# Minibinder mutations against a Pseudomonas RiboL-PSP-HEPN domain-containing protein

A glycine between two tyrosines leaves a low spot on one helix of the target, a RiboL-PSP-HEPN domain-containing protein from Pseudomonas. The site extends from this helix to neighboring helices and strands. All structures and effects described here come from computation, not from experiment.

Target sequence: MNSIDQDLADIRRLTRIALPASHTYLYRLGVALYCFASISSFMAEVICYMDPRQNRTDLETKMGGQLLSIFNQAVAGIEHSAPEAFTAGQETSQLFTSLNDERSDIIHAYPITDKTDNQILHRRKDKAQKYFEVTDEFLNNFIARLHQVNDGLYRIRSILRPL

Starting minibinder, 77 residues: DDFFDDEDDFFYYLRHDPKSAEEAFRRLLRYREENPDDDDDFLEGLLMIFVVAYEEGNEELLRELARAFLEEKRRIS

The binder's third helix lies across target Tyr27, Gly30 and Tyr34, with its first and fourth helices adding contacts. Each design is made from and compared with the parent sequence, meaning the best so far. Mutated residues always belong to the binder, and the residues they touch to the target.

Design 1. Leucine goes in place of Met48, which rests against target Leu33 and Tyr34, and phenylalanine in place of Ser77, which grazes Tyr110. The variant is dropped, as it is predicted to bind worse. Leu48 keeps the same partners and Phe77 settles against Tyr110, so the contacts do not explain the loss or show which mutation causes it.

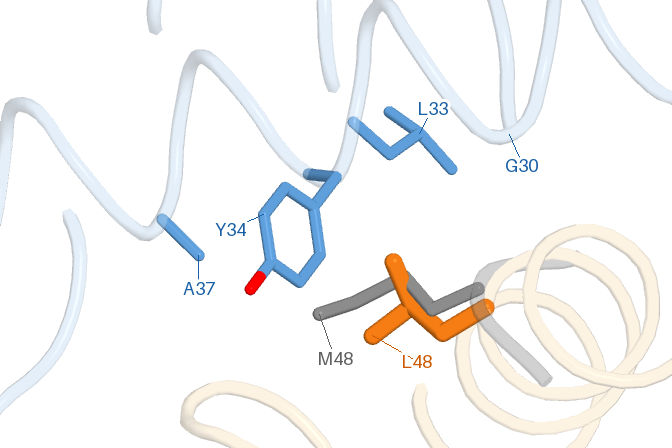
Leucine (orange) in place of Met48 (gray), with target Gly30, Leu33, Tyr34 and Ala37 in blue. Only one of the repeated predictions is pictured each time, with dashes for its possible hydrogen bonds; a bond that most other predictions lack is treated as absent in the text.

Design 2. Leucine goes in place of Glu55, a third-helix residue that lies against target Tyr27 and hydrogen-bonds to it. In predicted binding, this makes the binder far inferior to the parent sequence. No reliable bound arrangement emerges. Leucine cannot accept a hydrogen bond, which suggests that the tyrosine's hydroxyl needs a polar partner here.

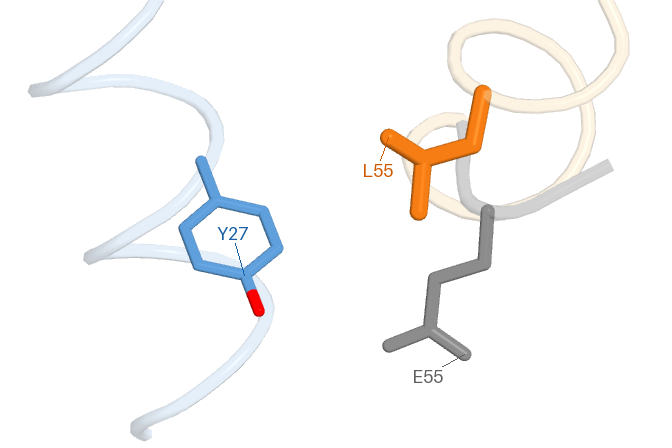
Leucine in place of Glu55, beside target Tyr27.

Design 3. Phenylalanine goes in place of Leu70, which touches target Ile17 from the fourth helix. Against the parent sequence, it wins on predicted binding and is carried forward. The binder shifts, and the ring meets target Leu26, Pro111 and Gln119, while binder Arg15 gains a salt bridge to target Glu60 and binder Leu43 loosens from target Ile107. The larger, flat side chain probably fills this mostly nonpolar patch better.

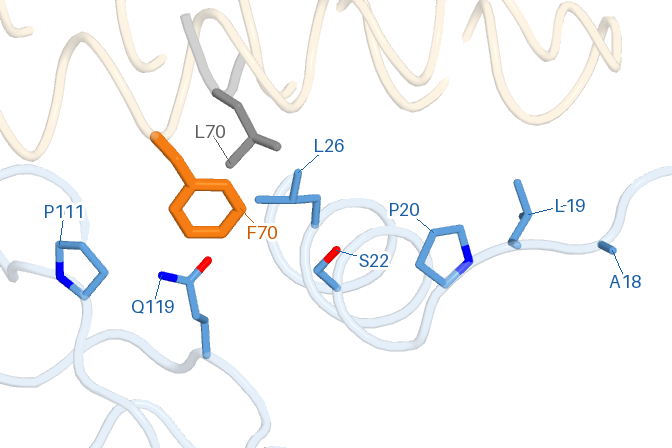
Phenylalanine in place of Leu70, among target residues including Ser22, Leu26, Pro111 and Gln119.

Design 4. Glutamine goes in place of Asp8, a first-helix residue with no lasting target contact. The mutation is predicted to leave complex formation about the same. Gln8 only brushes target Thr61, so the charge at this peripheral position seems to matter little.

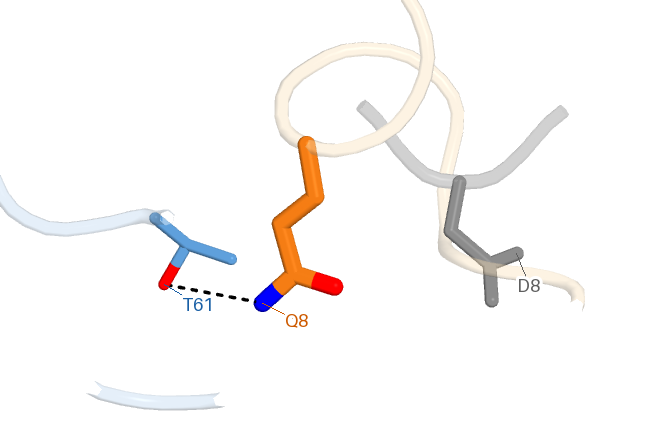
Glutamine in place of Asp8 near target Thr61, with the old binder laid onto the new pose.

Design 5. Glutamate goes in place of Lys73, which hydrogen-bonds from the fourth helix to the backbone of target Ile107 and Ala109 and leans on Pro111. This variant is dropped, with far worse binding expected. The binder cannot be placed with confidence. Backbone carbonyls suit lysine's positive, hydrogen-donating tip and would probably repel a carboxylate.

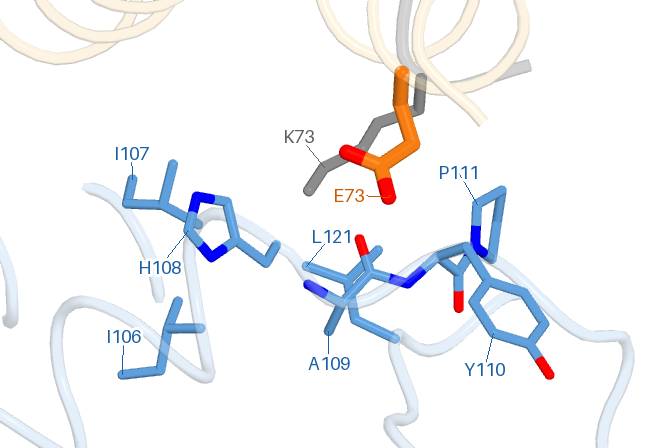
Glutamate in place of Lys73, laid onto the earlier pose near target Ile107, Ala109 and Pro111.

Design 6. Asparagine goes in place of Tyr54, whose ring lies against target Tyr27. In modelled binding, the result is inferior to the parent sequence. Asn54 still reaches Tyr27, but a small amide presumably covers it less well than a ring does. Binder Arg15 also loses its salt bridge to target Glu60.

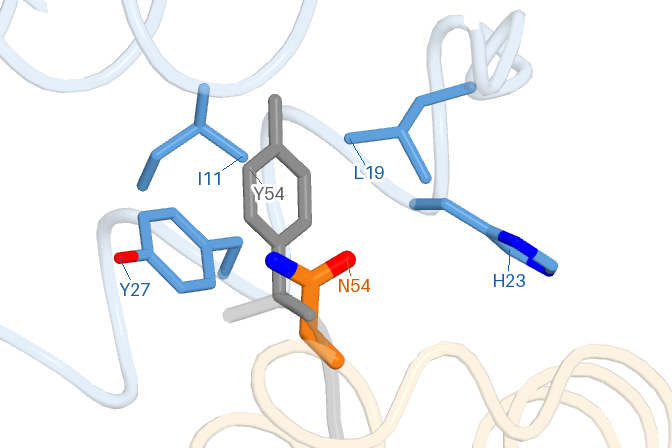
Asparagine in place of Tyr54, with target Ile11, Leu19, His23 and Tyr27.

Design 7. Arginine goes in place of Glu34, which sits on the second helix without a steady partner on the target. Against the parent sequence, it likely ties on computed binding. Arg34 finds no partner either, which probably explains why the charge reversal is tolerated.

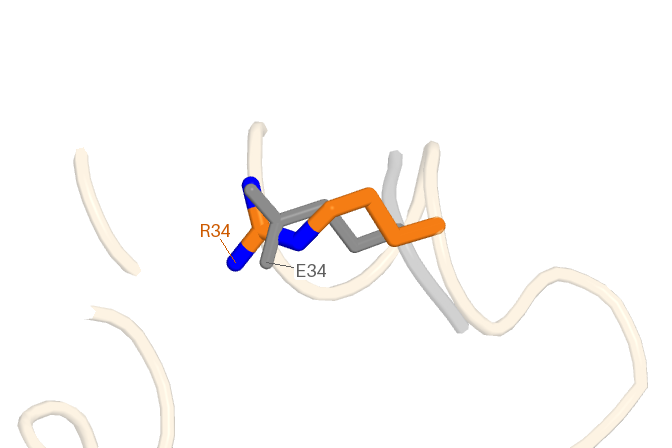
Arginine in place of Glu34, with no target residue close enough to draw.

Design 8. Tyrosine goes in place of Phe50, which nestles among target His23, Leu26 and Tyr27, and asparagine in place of Arg74, which skims Pro111 and Gln119. Together they are expected to have little effect on complex formation. Tyr50 keeps the same neighbors, and Asn74 meets target Ile17 in a shifted pose. New contacts with target Ile4 may offset those lost with Pro111 and Gln119.

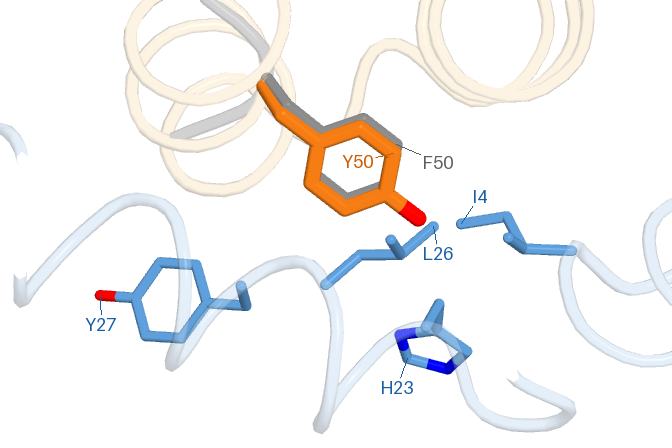
Tyrosine in place of Phe50 near target Ile4, His23, Leu26 and Tyr27, with the old binder laid onto the new pose.

Design 9. Leucine goes in place of His16, a loop residue grazing target Ser41 and Glu60, and methionine in place of Glu44, which touches Leu33 and forms a salt bridge with Arg103. The variant is dropped for weaker predicted binding. Met44 keeps Leu33 but cannot pair with the arginine, and Leu16 has no steady partner. The pose also shifts, parting binder Leu14 from target Tyr34. The lost salt bridge is a plausible cause, though neither mutation is tested alone.

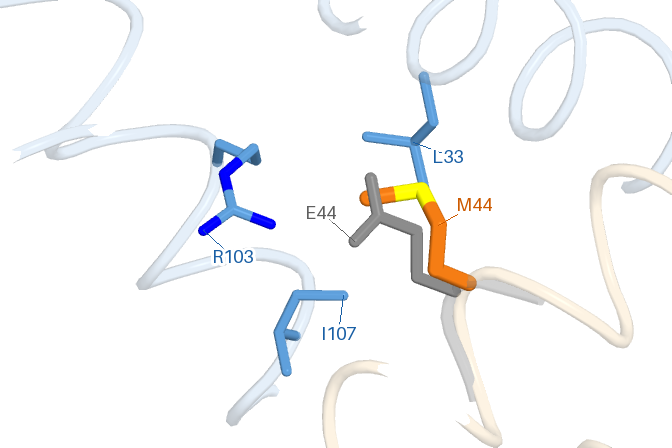
Methionine in place of Glu44, with target Leu33, Arg103 and Ile107.

Design 10. Isoleucine goes in place of Leu47, which sits mid-interface against target Leu26, Leu29 and Leu33. In predicted binding, this leaves the binder inferior to the parent sequence. Ile47 keeps those partners and adds Gly30, so lost contact is not the explanation. Branching next to the backbone may suit this helical position less well.

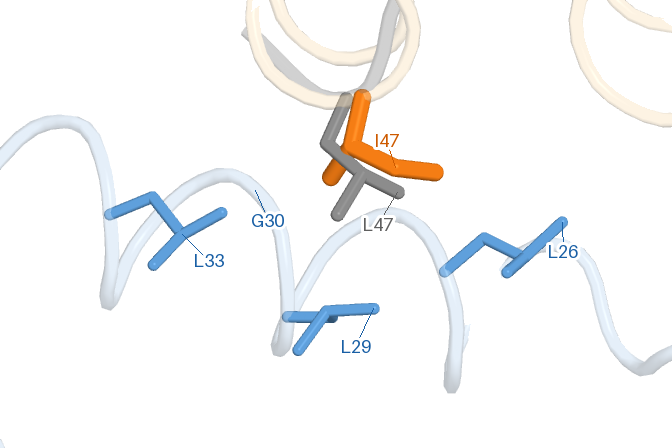
Isoleucine in place of Leu47, with target Leu26, Leu29, Gly30 and Leu33.

Design 11. Isoleucine again goes in place of Leu47 at the target's leucine patch, now with tyrosine in place of Phe69, which contacts target Leu26 and Leu121. Against the parent sequence, the pair loses heavily on modelled binding. Ile47 no longer reaches Leu26, and Tyr69 only skims Leu29 and Leu121. Since Ile47 alone costs less, the tyrosine appears to add harm, perhaps by bringing a hydroxyl into nonpolar surroundings.

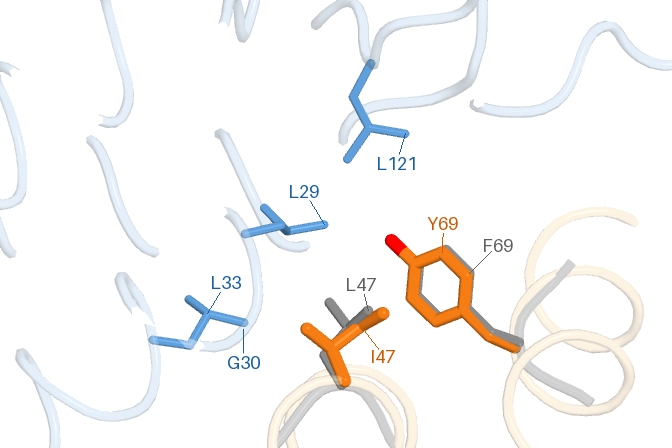
Isoleucine in place of Leu47 and tyrosine in place of Phe69 near target Leu29, Gly30, Leu33 and Leu121, with the old binder laid onto the new pose.

Design 12. Tyrosine goes in place of Phe50, the neighbor of target His23, Leu26 and Tyr27, and glutamate in place of Arg63, which just reaches His23. Complex formation is predicted to be essentially unaffected. Tyr50 adds a hydrogen bond to His23, while Glu63 makes no lasting contact. Binder Phe69 and Phe70 lose target Leu26 and Gln119 respectively, possibly cancelling any benefit.

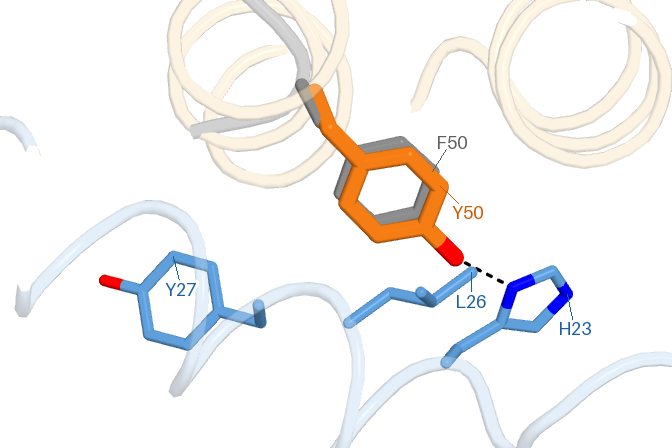
Tyrosine in place of Phe50, with target His23, Leu26 and Tyr27.

Design 13. Phenylalanine goes in place of Asp40, which touches target Ile107 and hydrogen-bonds to His108, and tryptophan in place of Val51, which sits over Gly30 among Tyr27, Val31 and Tyr34. The variant is dropped, its computed binding being far worse. It has no dependable placement on the target. Tryptophan probably overfills the hollow at the glycine, although losing the aspartate's hydrogen bond could also be responsible.

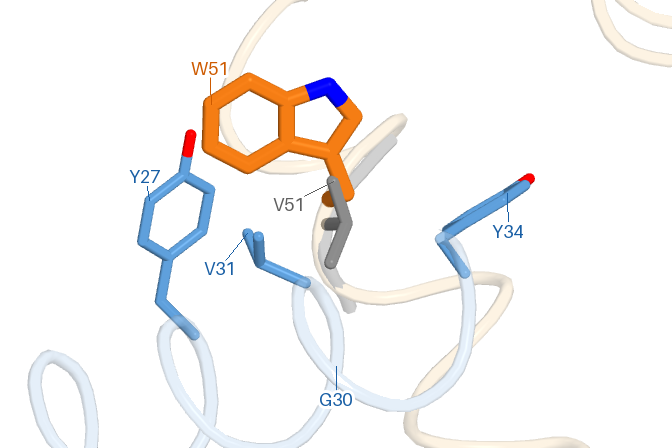
Tryptophan in place of Val51, laid onto the earlier pose near target Tyr27, Gly30, Val31 and Tyr34.

Design 14. Arginine goes in place of Glu44, the salt-bridge partner of target Arg103, and lysine in place of Phe50, which lies against His23, Leu26 and Tyr27. In expected binding, the design is far inferior to the parent sequence. Its bound position is uncertain. Arg44 would face a like charge and Lys50 would put a charge where a ring fitted, so either could be the cause.

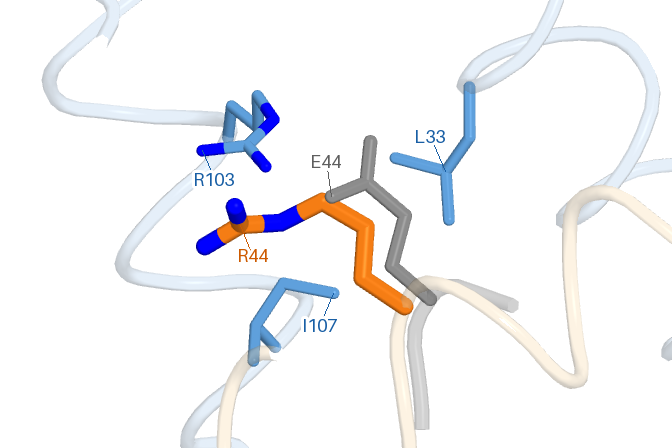
Arginine in place of Glu44, laid onto the earlier pose near target Leu33, Arg103 and Ile107.

Design 15. Glutamine goes in place of Asp9, which brushes target Thr61 from the first helix. Against the parent sequence, it roughly ties on predicted binding. Gln9 holds no steady contact, suggesting that this edge position contributes little.

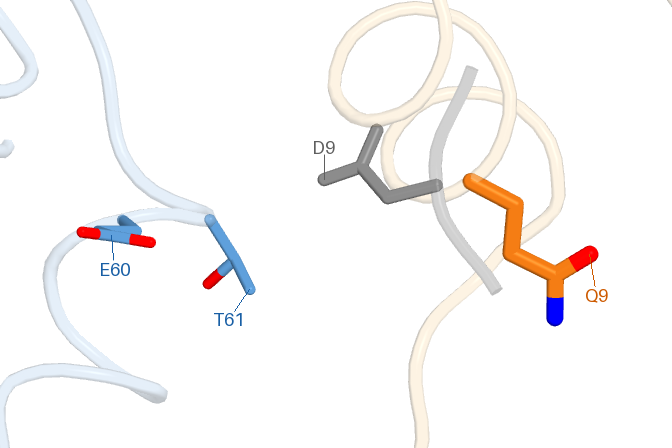
Glutamine in place of Asp9, near target Glu60 and Thr61.

Design 16. Aspartate goes in place of Glu44, which contacts target Leu33 and Arg103, and isoleucine in place of Val51, which covers Gly30 and its neighbors. The pair is predicted to strongly disfavor complex formation. No trustworthy model of the complex results. Both mutations look conservative, but the shorter acid may fall short of Arg103 and the extra carbon may crowd Gly30. Their effects cannot be separated.

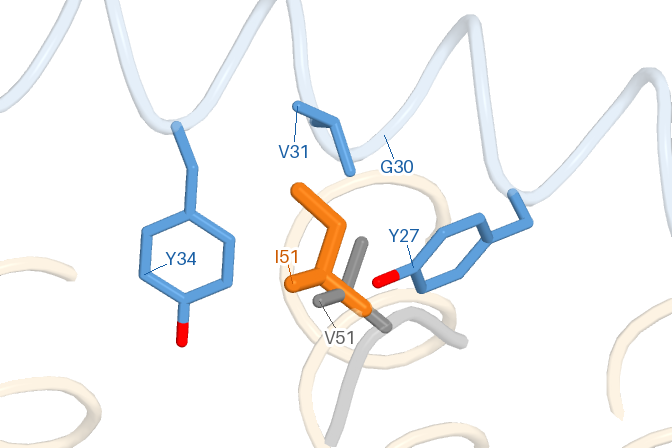
Isoleucine in place of Val51, laid onto the earlier pose near target Tyr27, Gly30, Val31 and Tyr34.

Design 17. Isoleucine goes in place of Leu43, which grazes target Ile107, and glutamine in place of Ile76, which has no steady target partner. This variant is a keeper, predicted to bind better, and becomes the parent sequence. Ile43 now sits against Ile107 and binder Asp40 against target His108, although the salt bridge to target Glu60 is lost. Closer packing around Ile43 may explain the gain, but Gln76 could also contribute.

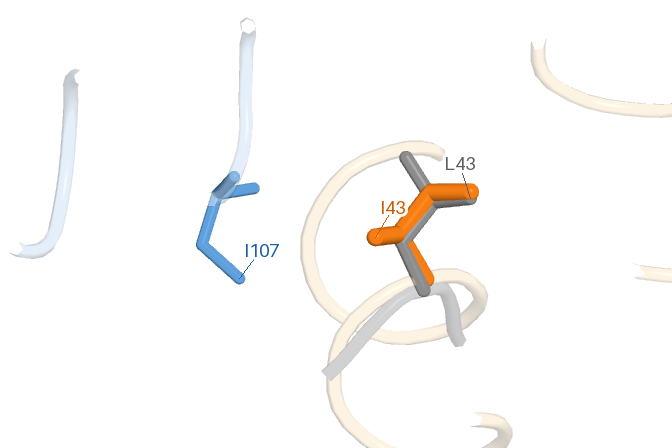
Isoleucine in place of Leu43, beside target Ile107.

Design 18. Glutamine goes in place of Asp8, which lightly touches target Thr61 in the new parent sequence. In modelled binding, the variant is on par with that parent. Gln8 makes no lasting contact, again suggesting a position with little role at the interface.

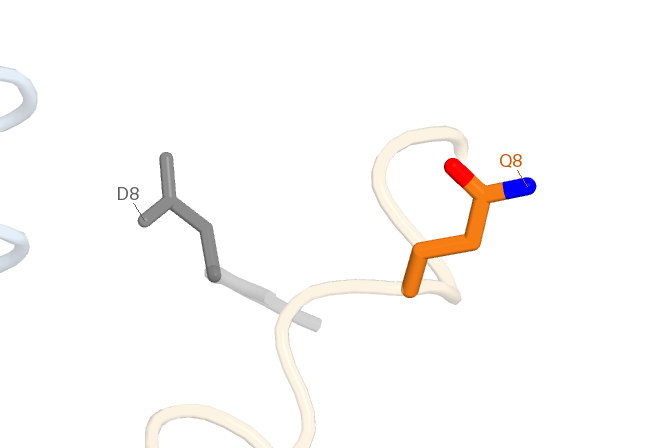
Glutamine in place of Asp8, with the old binder laid onto the new pose and no target residue close enough to draw.

Design 19. Methionine goes in place of Ile43, which rests on target Ile107. Against the parent sequence, it loses on predicted binding. Met43 only grazes Ile107, as leucine did just before isoleucine replaced it, and the return of the salt bridge to target Glu60 does not compensate. Isoleucine's compact shape seems to fit here better than a long, flexible chain.

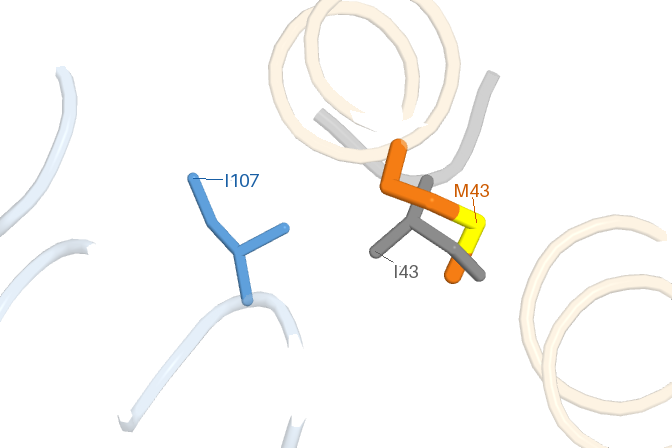
Methionine in place of Ile43, beside target Ile107.

The best overall is design 17, which is predicted to bind far better than the start. It carries isoleucine in place of Leu43, phenylalanine in place of Leu70 and glutamine in place of Ile76.

Final sequence: DDFFDDEDDFFYYLRHDPKSAEEAFRRLLRYREENPDDDDDFIEGLLMIFVVAYEEGNEELLRELARAFFEEKRRQS

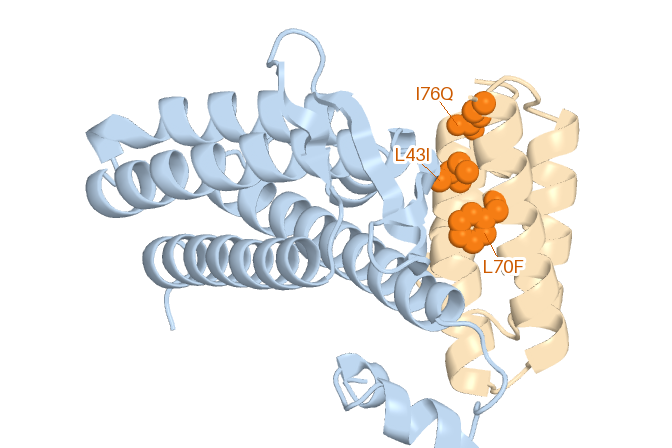
The final complex, with the target pale blue, the binder pale orange and the side chains that differ from the start as orange spheres.

For this target, the predictions favor a closely fitted nonpolar face on the binder's third helix: isoleucine at 43 against target Ile107, leucine at 47 on the leucine patch, and aromatic rings at 50 and 54 around target Tyr27. Methionine at 48 and a small valine at 51, over target Gly30, also appear preferred, though the evidence at 48, 50 and 51 comes only from paired mutations. On the fourth helix, they favor phenylalanines at 69 and 70, covering target Leu26, Pro111 and Leu121.

Around that core, the predictions favor keeping the polar anchors: binder Glu55 for target Tyr27, binder Lys73 for the backbone of target Ile107 and Ala109 and, less certainly, binder Glu44 and Asp40 for target Arg103 and His108. They argue against removing or reversing those charges, adding bulk over the glycine, or adding a hydroxyl at 69. The charge changes tried at binder positions 8, 9 and 34 make little predicted difference.